# Reading the interface between a minibinder and a DinB family protein

The target is a DinB family protein, or possibly one domain of it. Its binding site is mostly helical, with contributions from loops, and mixes hydrophobic and charged side chains.

Target sequence: MNEEKRQLREKIAALLHQTSEDHHVAYKETDGVDPDWSIWYAGHLLEQSFDKLLDAKLLKSDLIYLLVLVDKQQMSEAPGSHWENYYADFFVRRYVK

Starting minibinder, 63 residues: GSEIIAYDKANFFGYPSALIAEALFRVSPRLKAKGIDPDEFYSSPKPSRELMKELRKALKEAQ

Computed backbone of the complex, before any changes:
Amino acid sequence: MNEEKRQLREKIAALLHQTSEDHHVAYKETDGVDPDWSIWYAGHLLEQSFDKLLDAKLLKSDLIYLLVLVDKQQMSEAPGSHWENYYADFFVRRYVK
Amino acid sequence: GSEIIAYDKANFFGYPSALIAEALFRVSPRLKAKGIDPDEFYSSPKPSRELMKELRKALKEAQ
């Protein structure tokens, strides 16, 4: 993985981590439980310019779908992996040439 | 605001948000071809009739 892709991967993973912390604060009264987490994450990530980070035209509806997809893929293929790193790899592969 | 949002969710009562997201993604090219923004489902308290029609059809086909 070249340096440019590695730096992007780290930025994505860090943003996902921050998003998870922000989500837990927002859902503190339910101890982080949110059946619609992908909707909340997608909105929050786009507010933090996730589309500009990926240099991609990314609809909220597309991002909601991708979060659902990558969660299912991780549970199937790598359930013991760190989710922020697994998700970051997914987005790098999908959006970086 | 919140009362209208509750009615939109009630229209899709019983569908997990994951199934809705997958169905919407599947019809998104067709919606875009008709000039309909798929994000309208999440951003509008009353998405267009055509969007809702396509989404319901896709959800039924997934069952």

Structures and binding effects alike come from a computer model and are not measured. Each step modifies the best design so far, called the template, and is judged against it.

## Helices 2 and 3 against target Y65 and I39

Step 1. Binder E22, in helix 2, lies against target Y65 and forms a salt bridge with target K72. What does E22L do?

Prediction: The variant is far inferior by the score, and the model cannot place it confidently. Leucine cannot pair with lysine, which may account for part of the loss.

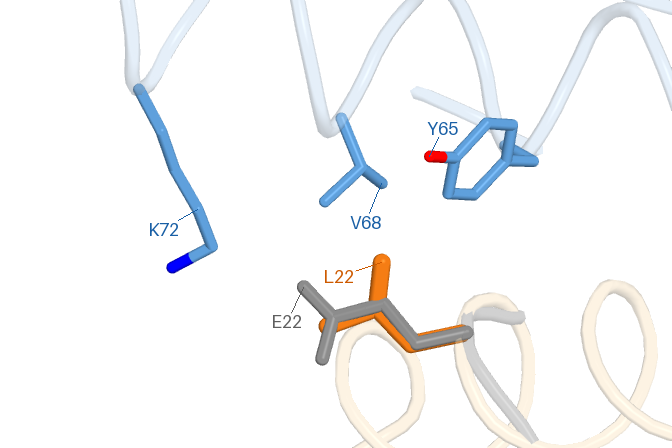
E22L near target Y65, V68 and K72, with the old side chain in gray, the new one in orange and target residues in blue. Only one of the repeated predictions is pictured each time, with dashes for its possible hydrogen bonds; the text goes by what most predictions agree on, which may be fewer bonds.

Step 2. Binder F25 rests on target Y65, binder K32 grazes target L59 and D62, and binder Y42 sits against target I39, S61 and I64. How does F25Y/K32Y/Y42W fare?

Prediction: It is expected to be a much weaker binder, with no reliable pose. The bulkier side chains may crowd the interface, but no single change can be blamed.

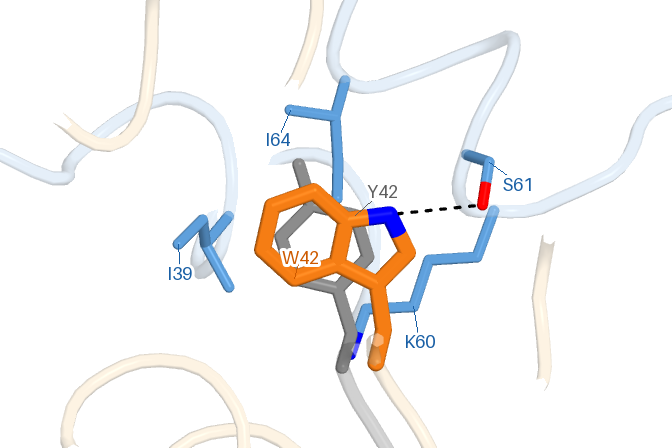
Y42W with target I39, K60, S61 and I64.

Step 3. What about Y42L alone, where helix 3 meets target I39, S61 and I64?

Prediction: This design is predicted to bind far more weakly, and its placement is uncertain. Leucine is hydrophobic but probably lacks the reach and flat surface of the ring.

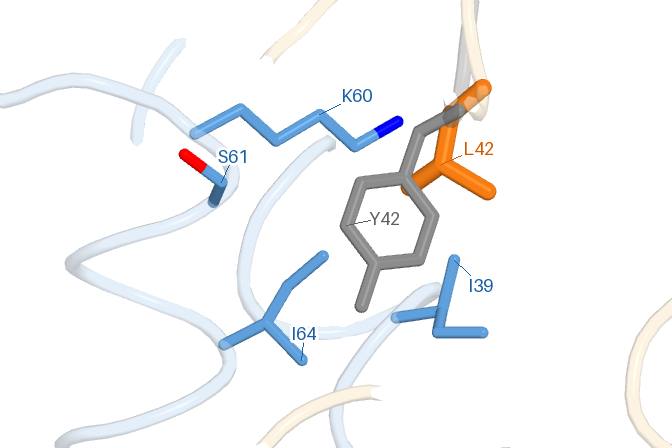
Y42L overlaid on the template's pose, with target I39, K60, S61 and I64.

Step 4. Binder D39 touches target L59 and K60, and hydrogen-bonds to target S61 and the backbone of target K60 and S61. What happens with E22I/D39E/Y42S, which also replaces the partners of target K72 and I64?

Prediction: By the score it is greatly inferior, and no dependable complex emerges. A longer acid might overshoot the backbone, though that effect cannot be separated from the other changes.

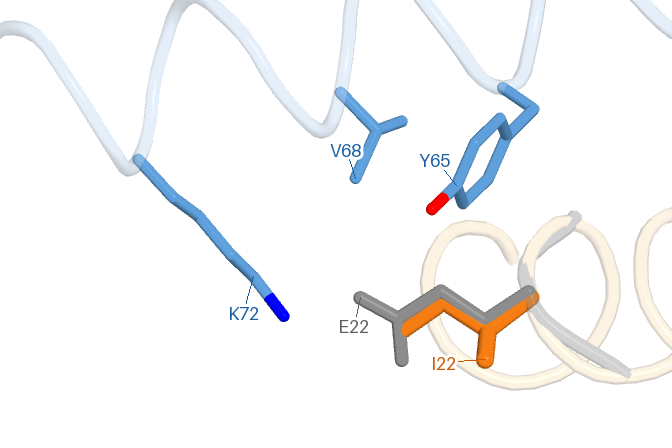
E22I overlaid on the template's pose, with target Y65, V68 and K72.

Step 5. How does Y42S do by itself, replacing the ring beside target I39, S61 and I64?

Prediction: Much weaker binding is expected, without a trustworthy pose. Serine keeps a hydroxyl but presumably leaves the two isoleucines uncovered.

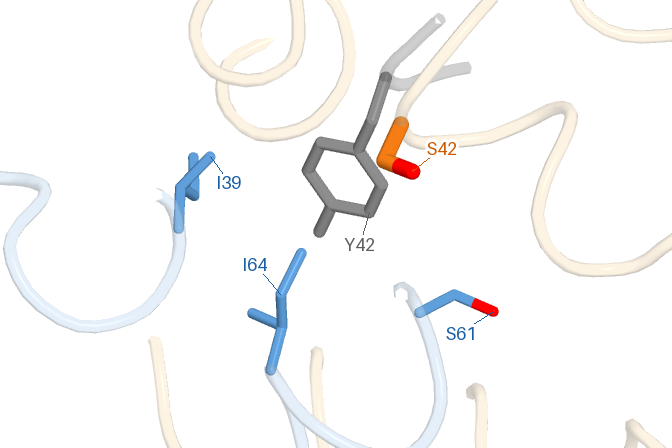
Y42S with target I39, S61 and I64.

Step 6. And Y42D, which offers that same patch a charge?

Prediction: It too is far inferior by the score and cannot be placed reliably. Burying a carboxylate is costly, and the three single replacements together suggest that this patch needs tyrosine's broad ring. The starting design remains the template.

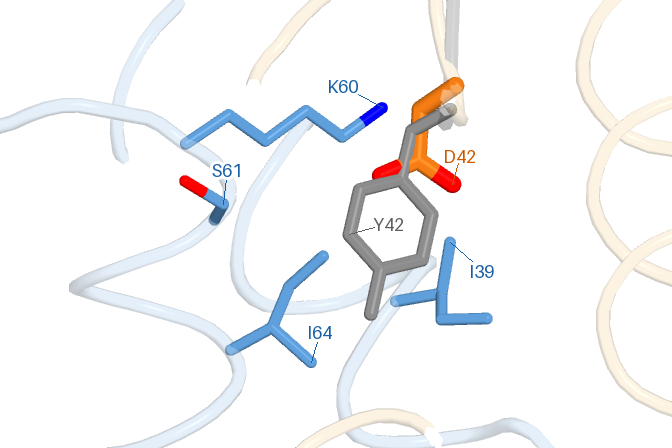
Y42D overlaid on the template's pose, with target I39, K60, S61 and I64.

## Helix 4 and the surface from target L59 to Y65

Step 7. Binder A62, in helix 4, makes no consistent contact with the target. Does A62L matter?

Prediction: The variant is superior by the score and becomes the template. L62 has no steady target contact either, but binder A21 now meets target Y65, binder L24 meets target S61, and binder F25 meets target D62. Binder E22 loses its salt bridge to target K72. The effect is presumably indirect, perhaps through the packing of the binder's own helices.

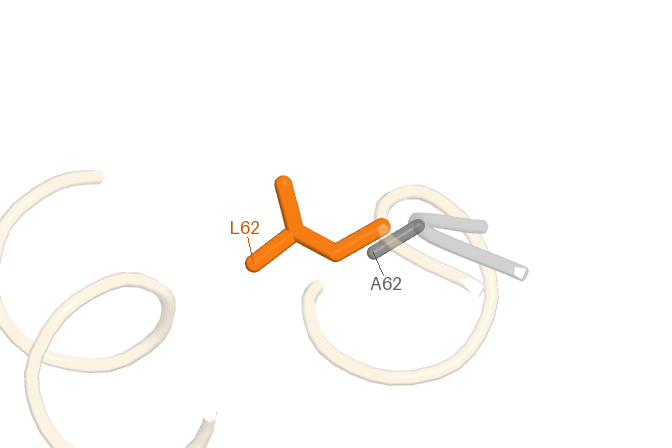
A62L, with no target residue near enough to be drawn.

Step 8. Binder F25 now lies against target D62 and Y65. What follows from F25L?

Prediction: A far weaker binder is expected, and its pose is unresolved. A branched side chain may fit against target Y65 less well than a flat ring does.

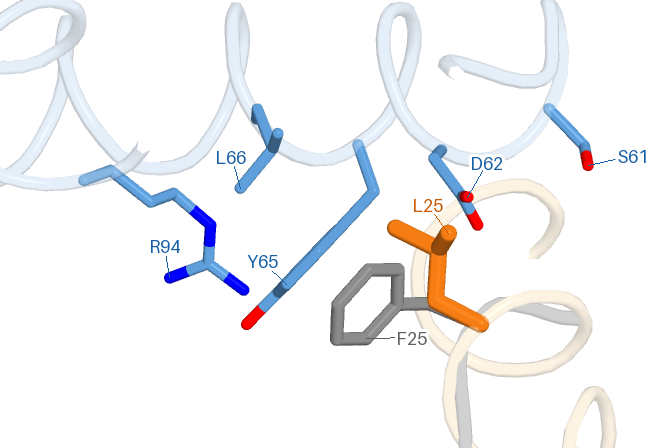
F25L overlaid on the template's pose, with target S61, D62, Y65, L66 and R94.

Step 9. Binder D37, in a loop, only brushes target L59. What does D37A do?

Prediction: It is greatly inferior by the score, with no clear placement. So slight a contact does not explain this. Aspartate often caps the start of a helix, so it might steady helix 3.

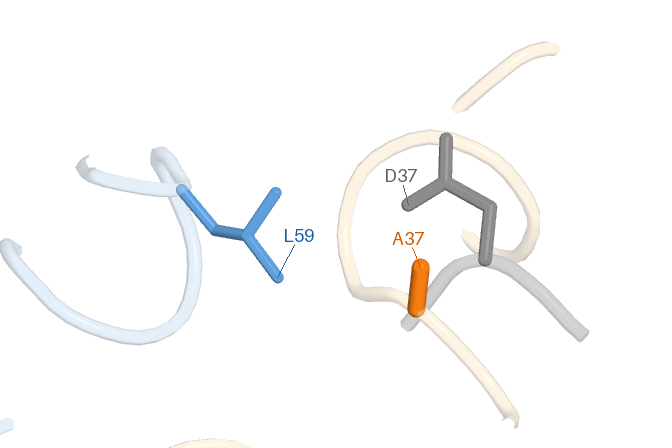
D37A overlaid on the template's pose, beside target L59.

Step 10. What if F25W enlarges the ring that meets target D62 and Y65?

Prediction: The design is predicted to bind more weakly. W25 keeps target Y65 but loses target D62, and binder K32 loses contact with target L59. The larger ring seems to fit imperfectly, though better than leucine.

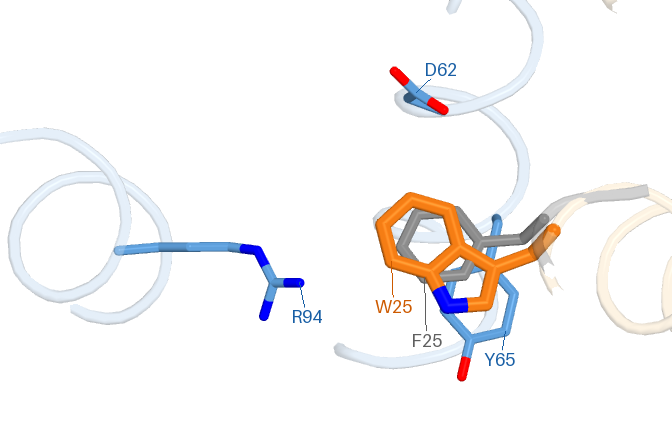
F25W with target D62, Y65 and R94.

## Helix 2 beside target D36, V68 and K72

Step 11. Binder S17 hydrogen-bonds to target D36. How does S17L compare?

Prediction: It is predicted to bind much more tightly, and S17L joins A62L in the template. L17 nestles against target D36 and I39, while binder A18 eases away from target V68. Covering hydrophobic surface probably outweighs a hydrogen bond for which water can compete.

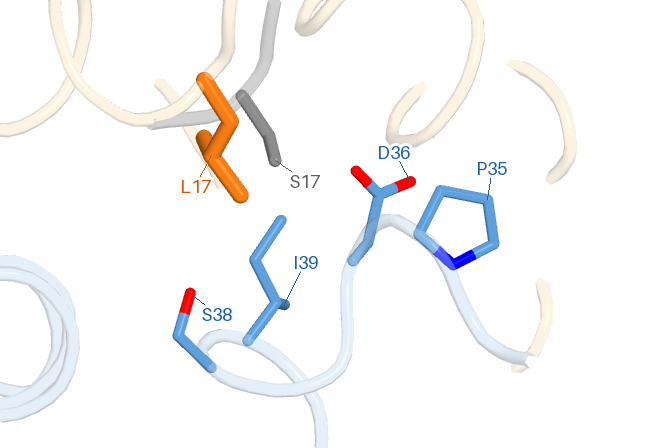
S17L with target P35, D36, S38 and I39.

Step 12. In this template, binder E22 touches target Y65 and has no salt bridge. What does E22L do here?

Prediction: The variant is inferior by the score, though the drop is smaller than in step 1. L22 still touches target Y65, so the contacts do not explain the loss. Glutamate may suit a partly exposed position better.

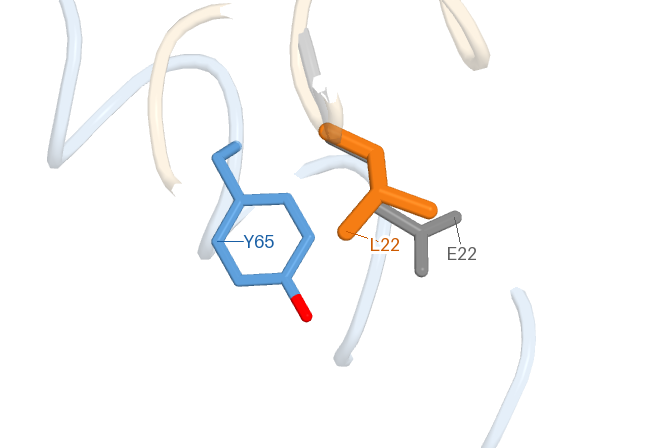
E22L beside target Y65.

Step 13. Binder A18 hardly reaches target V68. What comes of A18E?

Prediction: The two designs are about level by the score, and the change is not kept. E18 lies against target V68 and forms a salt bridge with target K72. The cost of stripping water from the charges may cancel the gain.

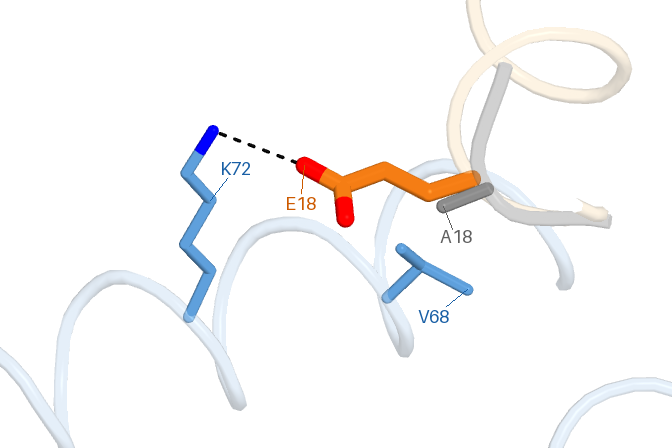
A18E with target V68 and K72.

## Across the face of helices 2 and 3

Step 14. Binder S28 skims target L59 and D62, binder P38 rests on target L59, and binder D39 hydrogen-bonds to target K60 and S61. How does S28W/P38Y/D39S fare?

Prediction: It is expected to bind far more weakly, and no convincing pose is found. Added bulk or lost hydrogen bonds could be responsible, but none of these changes is tested alone.

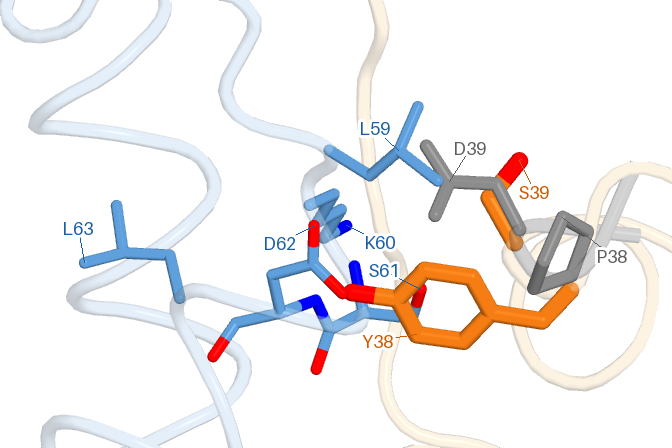
D39S and P38Y overlaid on the template's pose, with target L59, K60, S61, D62 and L63.

Step 15. Binder L17 sits against target D36 and I39. What about L17D?

Prediction: This variant is far inferior by the score, with an uncertain pose. Aspartate probably repels target D36 and covers target I39 poorly, consistent with leucine's advantage over serine.

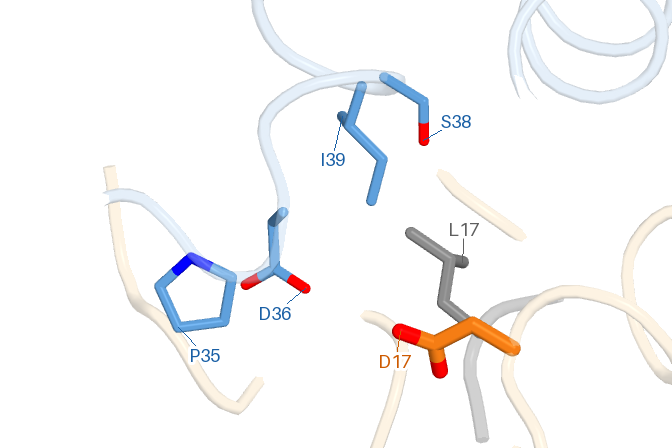
L17D with target P35, D36, S38 and I39.

Step 16. Binder A21 touches target Y65. What happens when A21W puts a ring there?

Prediction: Much weaker binding is predicted, and the model settles on no firm placement. Alanine likely permits a close approach that leaves no room for tryptophan.

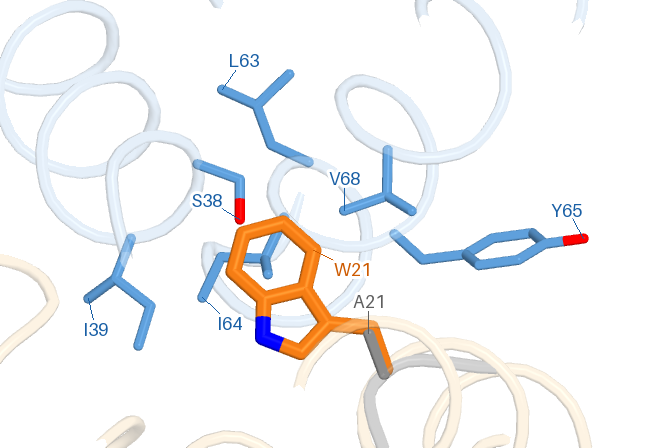
A21W overlaid on the template's pose, with target S38, I39, L63, I64, Y65 and V68.

Step 17. Binder E22 also touches target Y65. How does the same ring do there, as E22W?

Prediction: It is greatly inferior by the score. W22 keeps the contact with target Y65, so the cause is unclear, but as with leucine, a hydrophobic side chain seems a poor substitute for this glutamate.

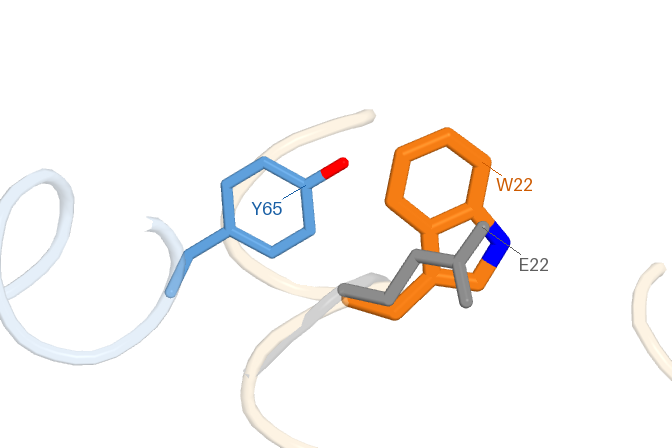
E22W beside target Y65.

Step 18. Binder A18 grazes target V68, binder F25 meets target D62 and Y65, and binder S43 has no lasting target contact. What does A18E/F25H/S43N do?

Prediction: It is expected to be a stronger binder and becomes the template. The pose shifts. E18 touches target V68 and forms a salt bridge with target K72, H25 rests on target Y65, and N43 hydrogen-bonds to target K60. Binder E22 no longer touches target Y65. The new polar contacts may work together, but A18E alone made little difference and neither other change is isolated, so credit belongs to the set.

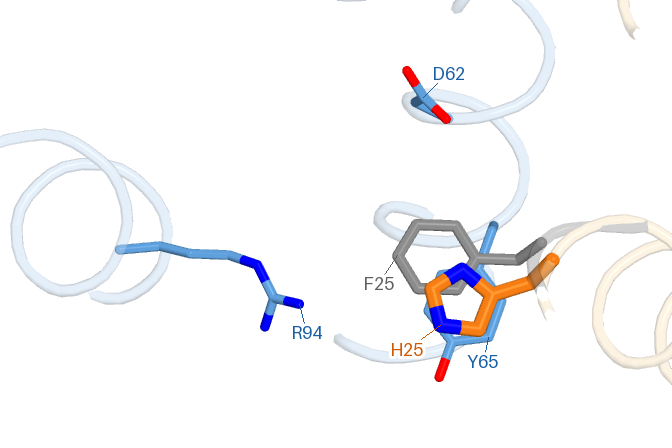
F25H with target D62, Y65 and R94.

## The whole interface

The best design overall is that of step 18. It carries S17L/A18E/F25H/S43N/A62L and is predicted to bind much more tightly than the start, through a confidently modelled interface.

Final sequence: GSEIIAYDKANFFGYPLELIAEALHRVSPRLKAKGIDPDEFYNSPKPSRELMKELRKALKELQ

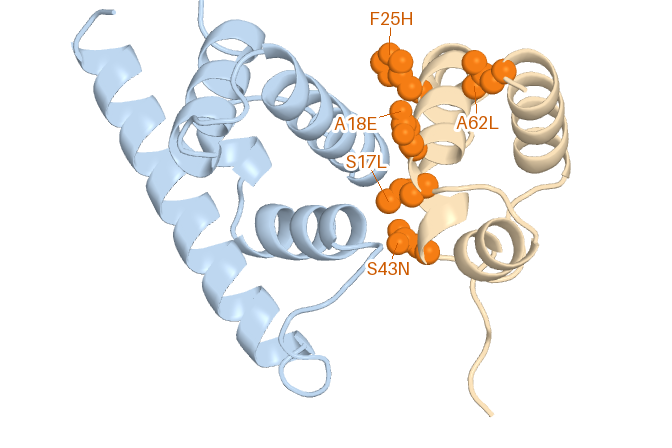
The final complex, with the target in pale blue, the binder in pale orange and side chains that differ from the start as orange spheres.

What, then, does this target want from a binder? The predictions favor hydrophobic cover around target I39, I64 and V68, supplied by binder L17 and Y42. Binder Y7 adds to that cover and hydrogen-bonds to target D36. Against target Y65, they favor a small residue at binder position 21 and a modest ring at 25: phenylalanine, or histidine in the company of E18 and N43.

Polar contacts surround this center. Binder D39 hydrogen-bonds to the backbone of target K60 and S61, while binder P38 and K32 cover target L59. Binder E18, K32 and N43 pair with target K72, D62 and K60 respectively, although no individual benefit is established for these contacts. The predictions also favor binder E22, D37 and L62, for reasons their direct contacts leave open.

They disfavor a smaller, nonaromatic residue at binder position 42, an acid at 17, tryptophan at 21, leucine or tryptophan at 22 or 25, and alanine at 37.